The target is DNA-directed RNA polymerase subunit Rpo5.

Target sequence: MKIDIQQHDLVPKHEVISESEKELLQQNSDFDINDLPKIKINDPVVKELAKSHNISAGDVLKITRNSKTAGEFISYRIIIEG

Starting binder: SDPDDYRYLEIYINFLIRLLAFAKKNIKRLAGLSKDELRKAFNAFYESQGYDVKKDGPFSKDEVFDDFLVMVLDIGVENGLLPDKAQ

Backbone model:
């Protein structure tokens, strides 16, 4: 059985942000982005993304959830070794 | 790909399916709850599935709680229990 996590209706969109986007996130934040909530490089979602992206510890994921009522909810997590 | 990776992805997706079913079944109660009360309801469900609320499971517990909040909002609107806001 094969599951396409990027296409599953229940799974929010996960994308690796660029270095430019990381800089912008830091500029717009009152906190050090290295203190973002963590996600392990071996997490199932990260491993699936790594099939099509060059992913390393220190990369930041942007997670997008859509609501009919409230629009988009954006959150970020920093990838760690584990 | 690693069979254990596929197994954990399946566990994650199946948990989301069961969480959605829980939200649908309980929407009349859940739609009236605050975020703190929704956390308590989520934790009870998480425990009922065999997980320790003090730890992540095979997936990030806090990420899945964010999924739950969106599920309750959307199901609540669909059932006429919460107001439909701007698209």
């Amino acid at each position: 059985m094969k599951i396409d996590i990027q296409q599953h209706d229940l799974v929010p969109k996960h994308e690796v942000i660029s270095e430019s986007e990381k800089e912008l996130l830091q500029q717009n934040s009152d906190f050090d982005i290295n203190d973002l909530p963590k996600i392990k490089i071996n997490d199932p979602v990260v491993k699936e993304l790594a099939k099509s992206h060059n992913i390393s510890a220190g990369d930041v994921l942007k997670i997008t959830r859509n609501s009919k009522t409230a629009g988009e909810f954006i959150s970020y997590r920093i990838i760690i070794e584990g | 790909s690693d069979p254990d990776d596929y197994r954990y992805l399946e566990i994650y997706i199946n948990f989301l399916i069961r969480l959605l079913a829980f939200a649908k079944k309980n929407i009349k109660r859940l739609a009236g709850l605050s975020k703190d009360e929704l956390r308590k309801a989520f934790n009870a469900f998480y425990e009922s599935q065999g997980y320790d609320v003090k730890k992540d499971g095979p997936f990030s517990k806090d990420e899945v709680f964010d999924d739950f909040l969106v599920m309750v909002l959307d199901i609540g609107v669909e059932n006429g229990l919460l107001p439909d806001k701007a698209q």

Nothing here rests on binding measurements; all structures and outcomes are predictions.

## Design 1

Checked in silico, the binder swaps E63->G/D74->S look like a major downgrade from the start. In helix 3, E63 forms a salt bridge with target R65 and a hydrogen bond with target H14, while D74 hydrogen-bonds to target S67 and the K68 backbone. Glycine has no side chain, and serine is shorter and uncharged. The variant cannot be placed reliably on the target, and either swap could be responsible.

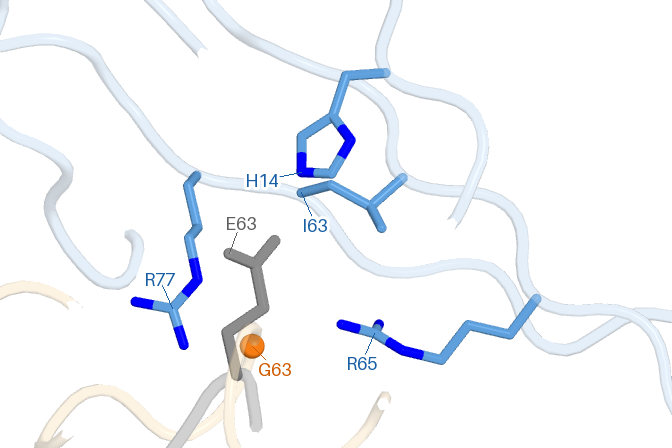
E63->G laid onto the starting pose, with the old residue gray, the new one orange, and target H14, I63, R65 and R77 blue. In every panel, a dashed line is a polar contact in that particular model; the text goes by what most predictions agree on, which may be fewer bonds.

## Design 2

It seems from the model that E10->I/E63->Y, placed in the starting binder, is very unfavorable to binding. No dependable pose emerges. E10, in helix 1, has no lasting contact to lose, so suspicion falls on the bulky tyrosine beside target H14 and R65, though the pair cannot prove it.

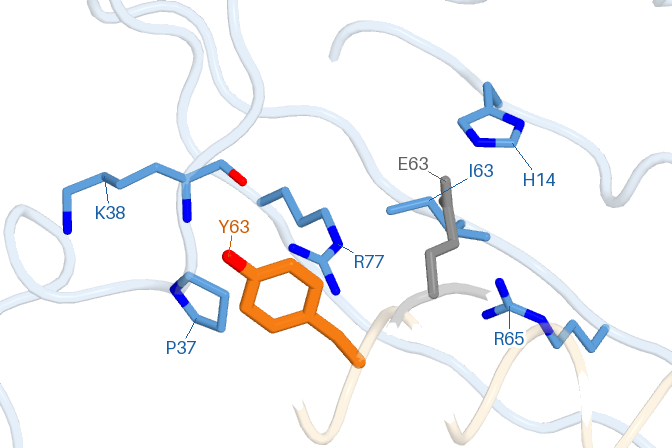
E63->Y overlaid on the starting pose, near target H14, R65 and R77.

## Design 3

Predicted binding after E10->M/D84->K improves, and this becomes the running best. M10 now rests against target I3, a natural hydrophobic partner, while loop position 84 gives up a faint contact with target T69. Elsewhere, binder D56 gains a salt bridge to target K40, and binder S60 meets target I39. The methionine is the easier explanation, but neither swap is tested alone.

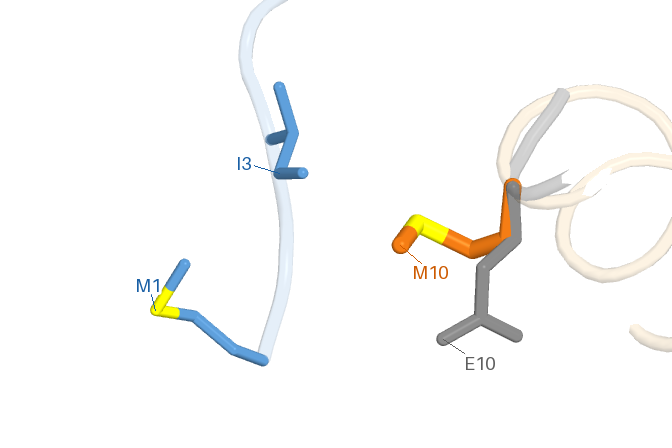
E10->M beside target M1 and I3.

## Design 4

In silico, D67->E/D74->Y looks like a severe downgrade. In the running best, helix 3 residue D67 lies against target P12 and pairs with target R65, and D74 hydrogen-bonds into the target's S67 to T69 loop. Glutamate keeps the charge but carries it farther out, and tyrosine replaces a compact acid with a large ring. Either might spoil the fit; there is no trustworthy pose to show which.

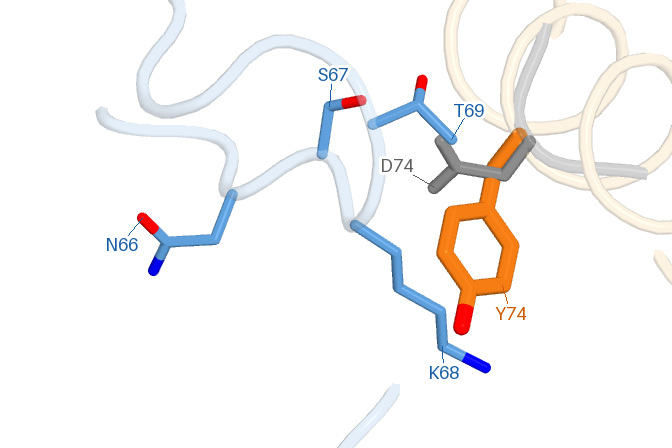
D74->Y laid onto the running best's pose, with target S67, K68 and T69.

## Design 5

Placed in the running best, D56->P seems inconsequential for predicted binding and is not kept. This loop residue loses its salt bridge to target K40, which the proline only grazes. That suggests the bridge is worth little, as is common for charge pairs that compete with water.

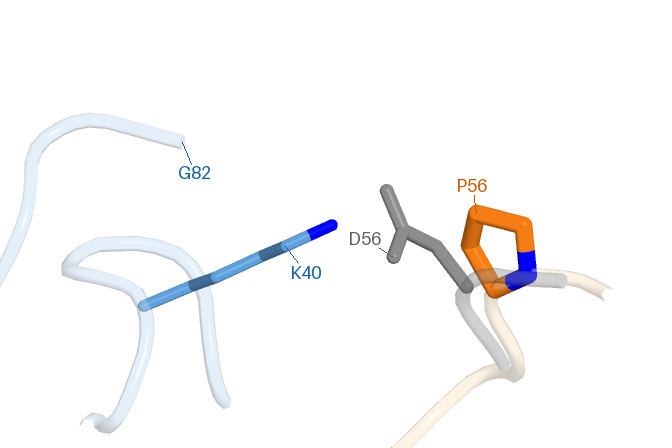
D56->P with target K40 and G82.

## Design 6

Modelled binding after Y6->E/V70->I remains comparable, so the running best stands. In helix 1, position 6 trades contact with target M1 for a salt bridge to target K51. In helix 3, the slightly larger isoleucine meets target R65, S67 and F73, just as valine does. Binder Y8 and S60 lose their packing with target P44 and I39, respectively. Gains and losses may cancel, or all may be small.

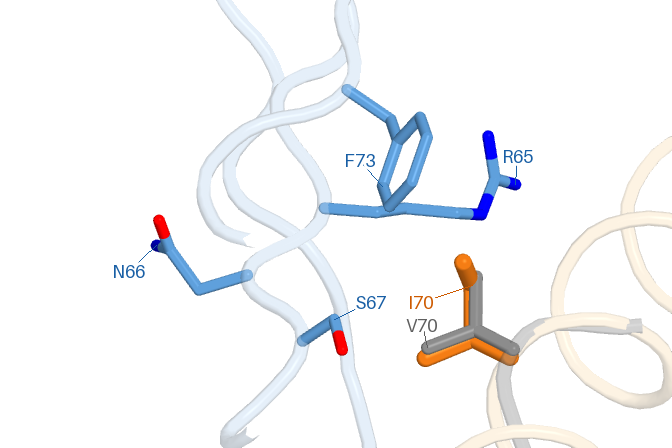
V70->I among target R65, S67 and F73.

## Design 7

A computational check of Y6->V/D62->Q points to a downgrade. The smaller V6 no longer reaches target M1. In helix 3, D62 has a backbone hydrogen bond with target R77, whereas Q62 only brushes target P37 and R77, and neighboring binder E63 stops packing against that arginine. Both sites loosen, so the cost cannot be assigned to one swap.

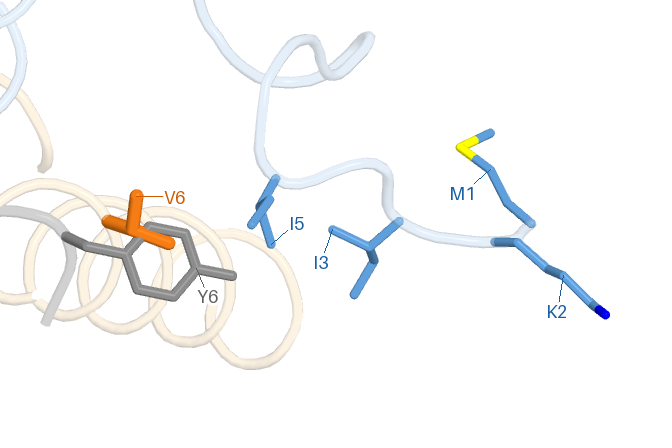
Y6->V near target M1, K2, I3 and I5.

## Design 8

It seems that E63->N, placed alone in this running best, is very unfavorable to predicted binding. The glutamate hydrogen-bonds to target H14, pairs with R65 and leans on R77, although it also sits near the target's acidic D43. With asparagine, the model finds no convincing pose. Lost reach or charge may be more than this particular binder sequence can absorb.

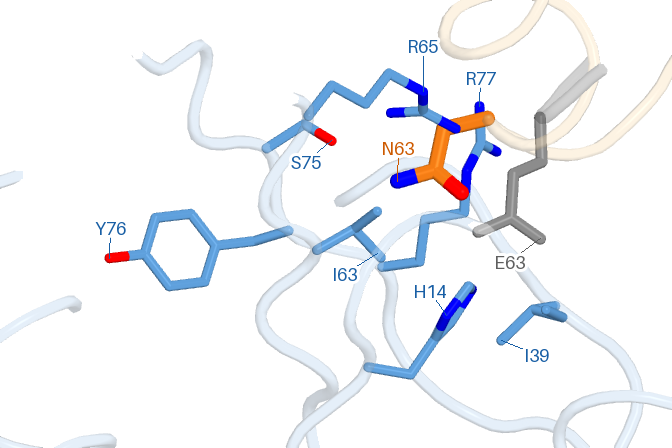
E63->N overlaid on the running best's pose, with target H14, R65 and R77.

## Design 9

Computed binding after D74->H deteriorates sharply, leaving no reliable pose. This time position 74 changes alone. Aspartate is well suited to accept hydrogen bonds from the hydroxyls of target S67 and T69 and from the backbone of target K68. A larger, mostly neutral ring probably cannot reproduce that arrangement.

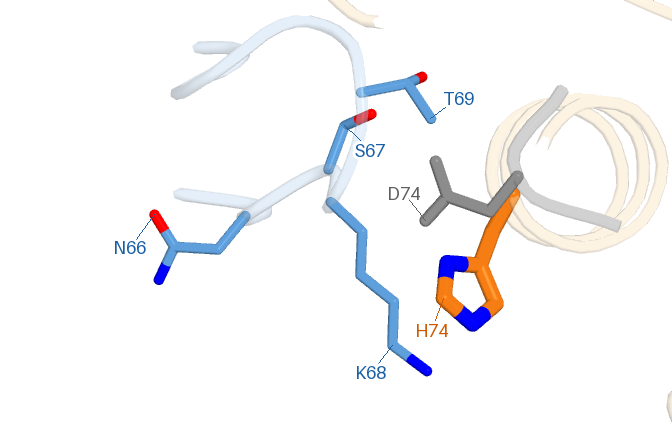
D74->H laid onto the running best's pose, beside target S67, K68 and T69.

## Design 10

Checked in silico, S60->Y looks like a big downgrade. The small loop serine tucks against target I39 and makes a backbone hydrogen bond with target D43. Where the chains approach that closely, a tyrosine may simply not fit, though the variant's placement is too uncertain to confirm it.

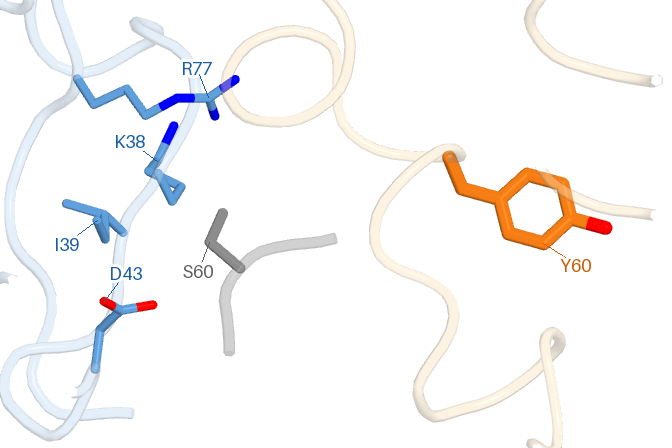
S60->Y overlaid on the running best's pose, near target K38, I39, D43 and R77.

## Design 11

In the model, I17->E seems highly favorable to binding, and it joins the running best. This helix 1 position lies against target L10 both before and after. Binder L20 now reaches that leucine too, while binder Y12 loses contact with target I5. The helix may settle a little differently, with glutamate offering its carbon stem to the target and its charge to water, but the contacts do not explain so large a gain.

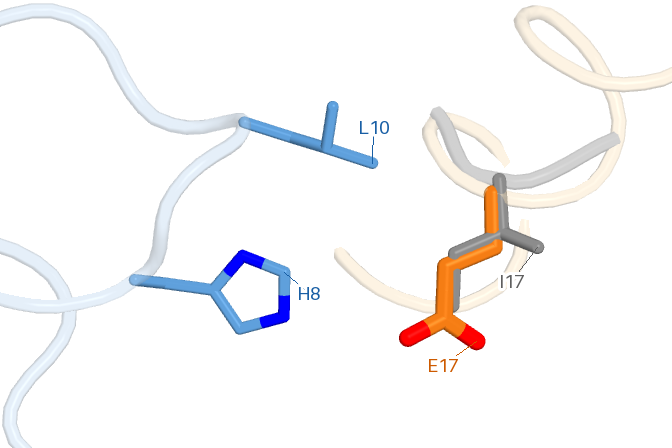
I17->E beside target H8 and L10.

## Design 12

Predicted binding after L9->K deteriorates badly. Like the leucine in helix 1, the lysine touches target I5 and E48, and it even adds a salt bridge to E48. However, it also brings positive charge close to target K51. Binder Y8 loses target P44 and binder D56 loses its bridge to target K40, although binder Y12 and I13 pick up target I5. Repulsion and the cost of putting a charge in a hydrophobic contact plausibly outweigh the new bridge.

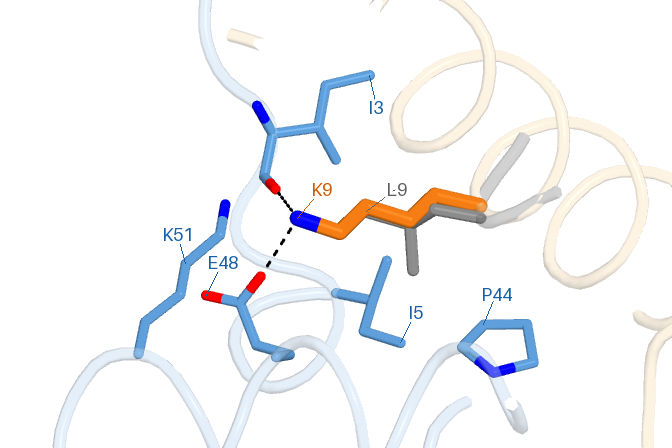
L9->K with target I5, P44, E48 and K51.

## Design 13

Run in silico, D56->P/E63->N looks like an upgrade, and both swaps are carried forward. N63 keeps the hydrogen bond to target H14 and the backbone bond with R65, and adds hydrogen bonds to target R65 and R77. P56 gives up the salt bridge to target K40, and binder V70 loses contact with target F73.

Separately, these swaps are neutral in design 5 and very damaging in design 8. The binder now carries E17, however, and in that background E63 already lacks its salt bridge to target R65, so there may be less to lose. Whether E17, P56 or both make asparagine acceptable is unresolved.

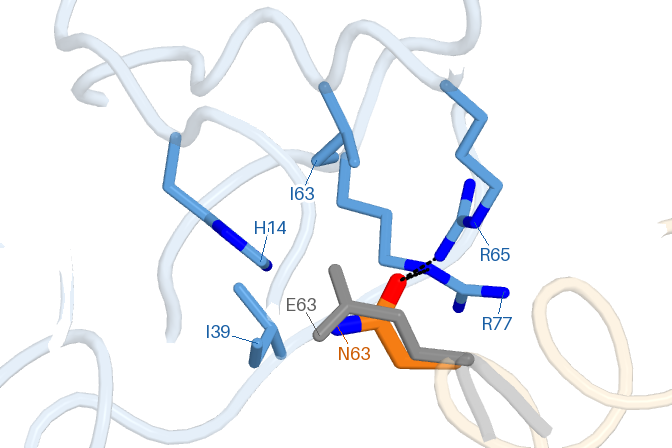
E63->N among target H14, R65 and R77.

## Design 14

It seems that D67->L/D74->S, placed in the running best, is strongly unfavorable to modelled binding. No credible pose is found. Leucine cannot replace the salt bridge from binder D67 to target R65, and serine probably cannot match the hydrogen bonds from binder D74 to the target's S67 to T69 loop. Both acids go at once, so their shares of the loss are unknown.

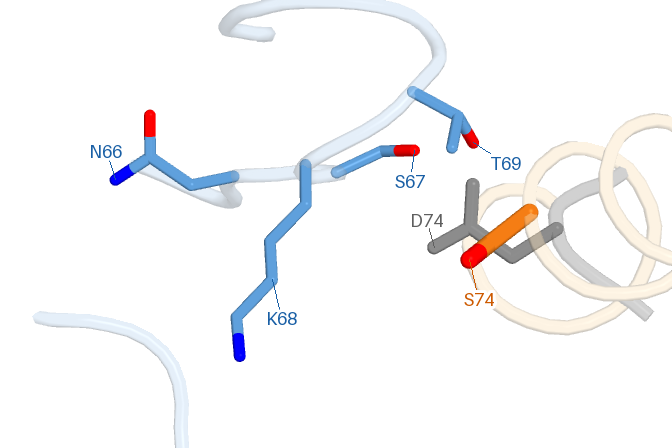
D74->S beside target N66, S67, K68 and T69.

## Design 15

Expected binding after I13->V/K84->N stays comparable, and neither swap is kept. Valine preserves the helix 1 contact with target H8 despite being a carbon smaller, and N84 only skims target T69. Binder E17 gains a hydrogen bond to target H8, with no evident net benefit.

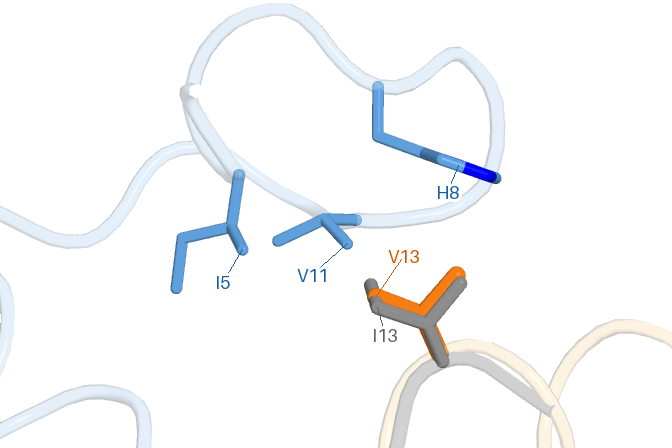
I13->V near target I5, H8 and V11.

## Design 16

Checked computationally, Y8->L looks like a wash, leaving the running best unchanged. Tyrosine and leucine both make only glancing contact with target P44, so the ring and hydroxyl at this helix 1 position appear to add little.

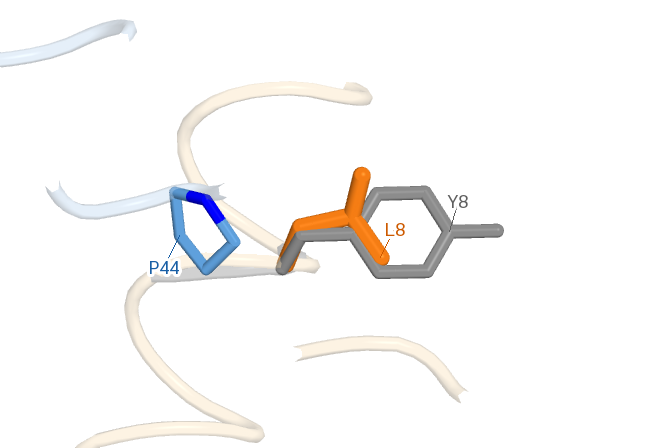
Y8->L next to target P44.

## Design 17

Placed in the running best, L16->P/K84->Y seems very unfavorable to predicted binding. P16 still touches target L10, and Y84 gains contact with target T69, but binder M10, Y12 and F59 come away from target I3, V45 and P44, respectively. Proline lacks the backbone NH that a helix needs, so distortion of helix 1 is a likely cause, although the tyrosine cannot be cleared.

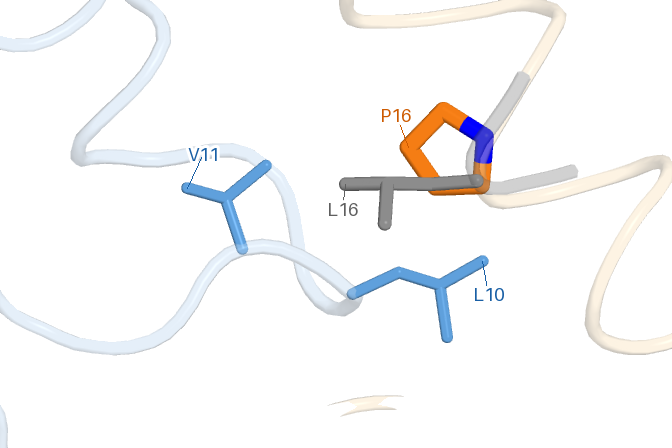
L16->P beside target L10 and V11.

## Design 18

Computed binding after F59->M deteriorates steeply. The loop phenylalanine sits against target P44, whereas methionine only brushes target D43 and P44. Aromatic faces stack well on proline rings, and a flexible chain is probably a poor substitute despite being hydrophobic. A new salt bridge from binder D66 to target R65 does not make up the difference.

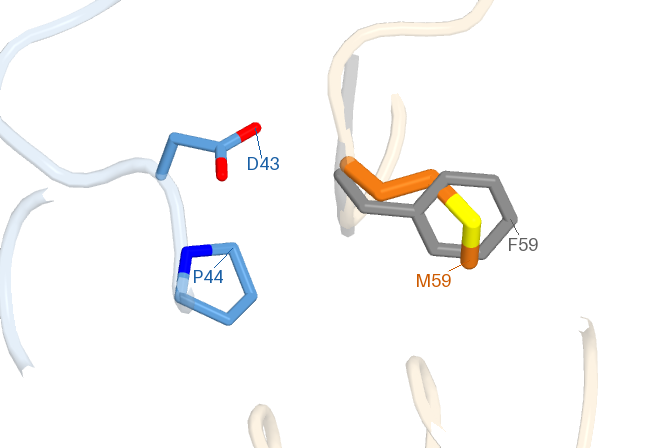
F59->M with target D43 and P44.

The best overall is design 13, which carries E10->M/I17->E/D56->P/E63->N/D84->K. It is predicted to bind far better than the start, with a confidently modelled interface.

Final binder: SDPDDYRYLMIYINFLERLLAFAKKNIKRLAGLSKDELRKAFNAFYESQGYDVKKPGPFSKDNVFDDFLVMVLDIGVENGLLPKKAQ

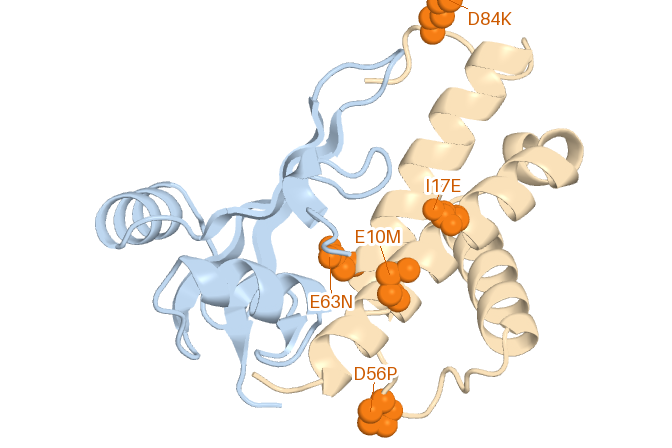
The final complex, with the target pale blue, the binder pale orange and side chains that differ from the start as orange spheres.

Against this target, the predictions favor an unbroken helix 1 with a hydrophobic face: binder Y6 and M10 on target I3, binder L9 and Y12 around target I5, and binder L16 and L20 on target L10. Next to those leucines, glutamate is strongly preferred to isoleucine at binder position 17. In the binder's loop, they favor an aromatic ring at 59 against target P44 and a small residue at 60 beside target I39.

Helix 3 is predicted to need closely fitted polar groups. Binder D74 suits the target's S67 to T69 loop, and every design that replaces it fares far worse. Binder D67 is worth keeping opposite target R65, though it is never changed alone. Position 63 favors a hydrogen-bonding partner for target H14, R65 and R77, with the choice of glutamate or asparagine depending on the rest of the binder.

The predictions tolerate the swaps tried at binder positions 8 and 56 and, within pairs, the conservative ones at 13 and 70. They argue against lysine at 9, methionine at 59, bulky rings at 60 or 74, and probably proline within helix 1. They also give little reason to trade good hydrophobic packing for an extra salt bridge.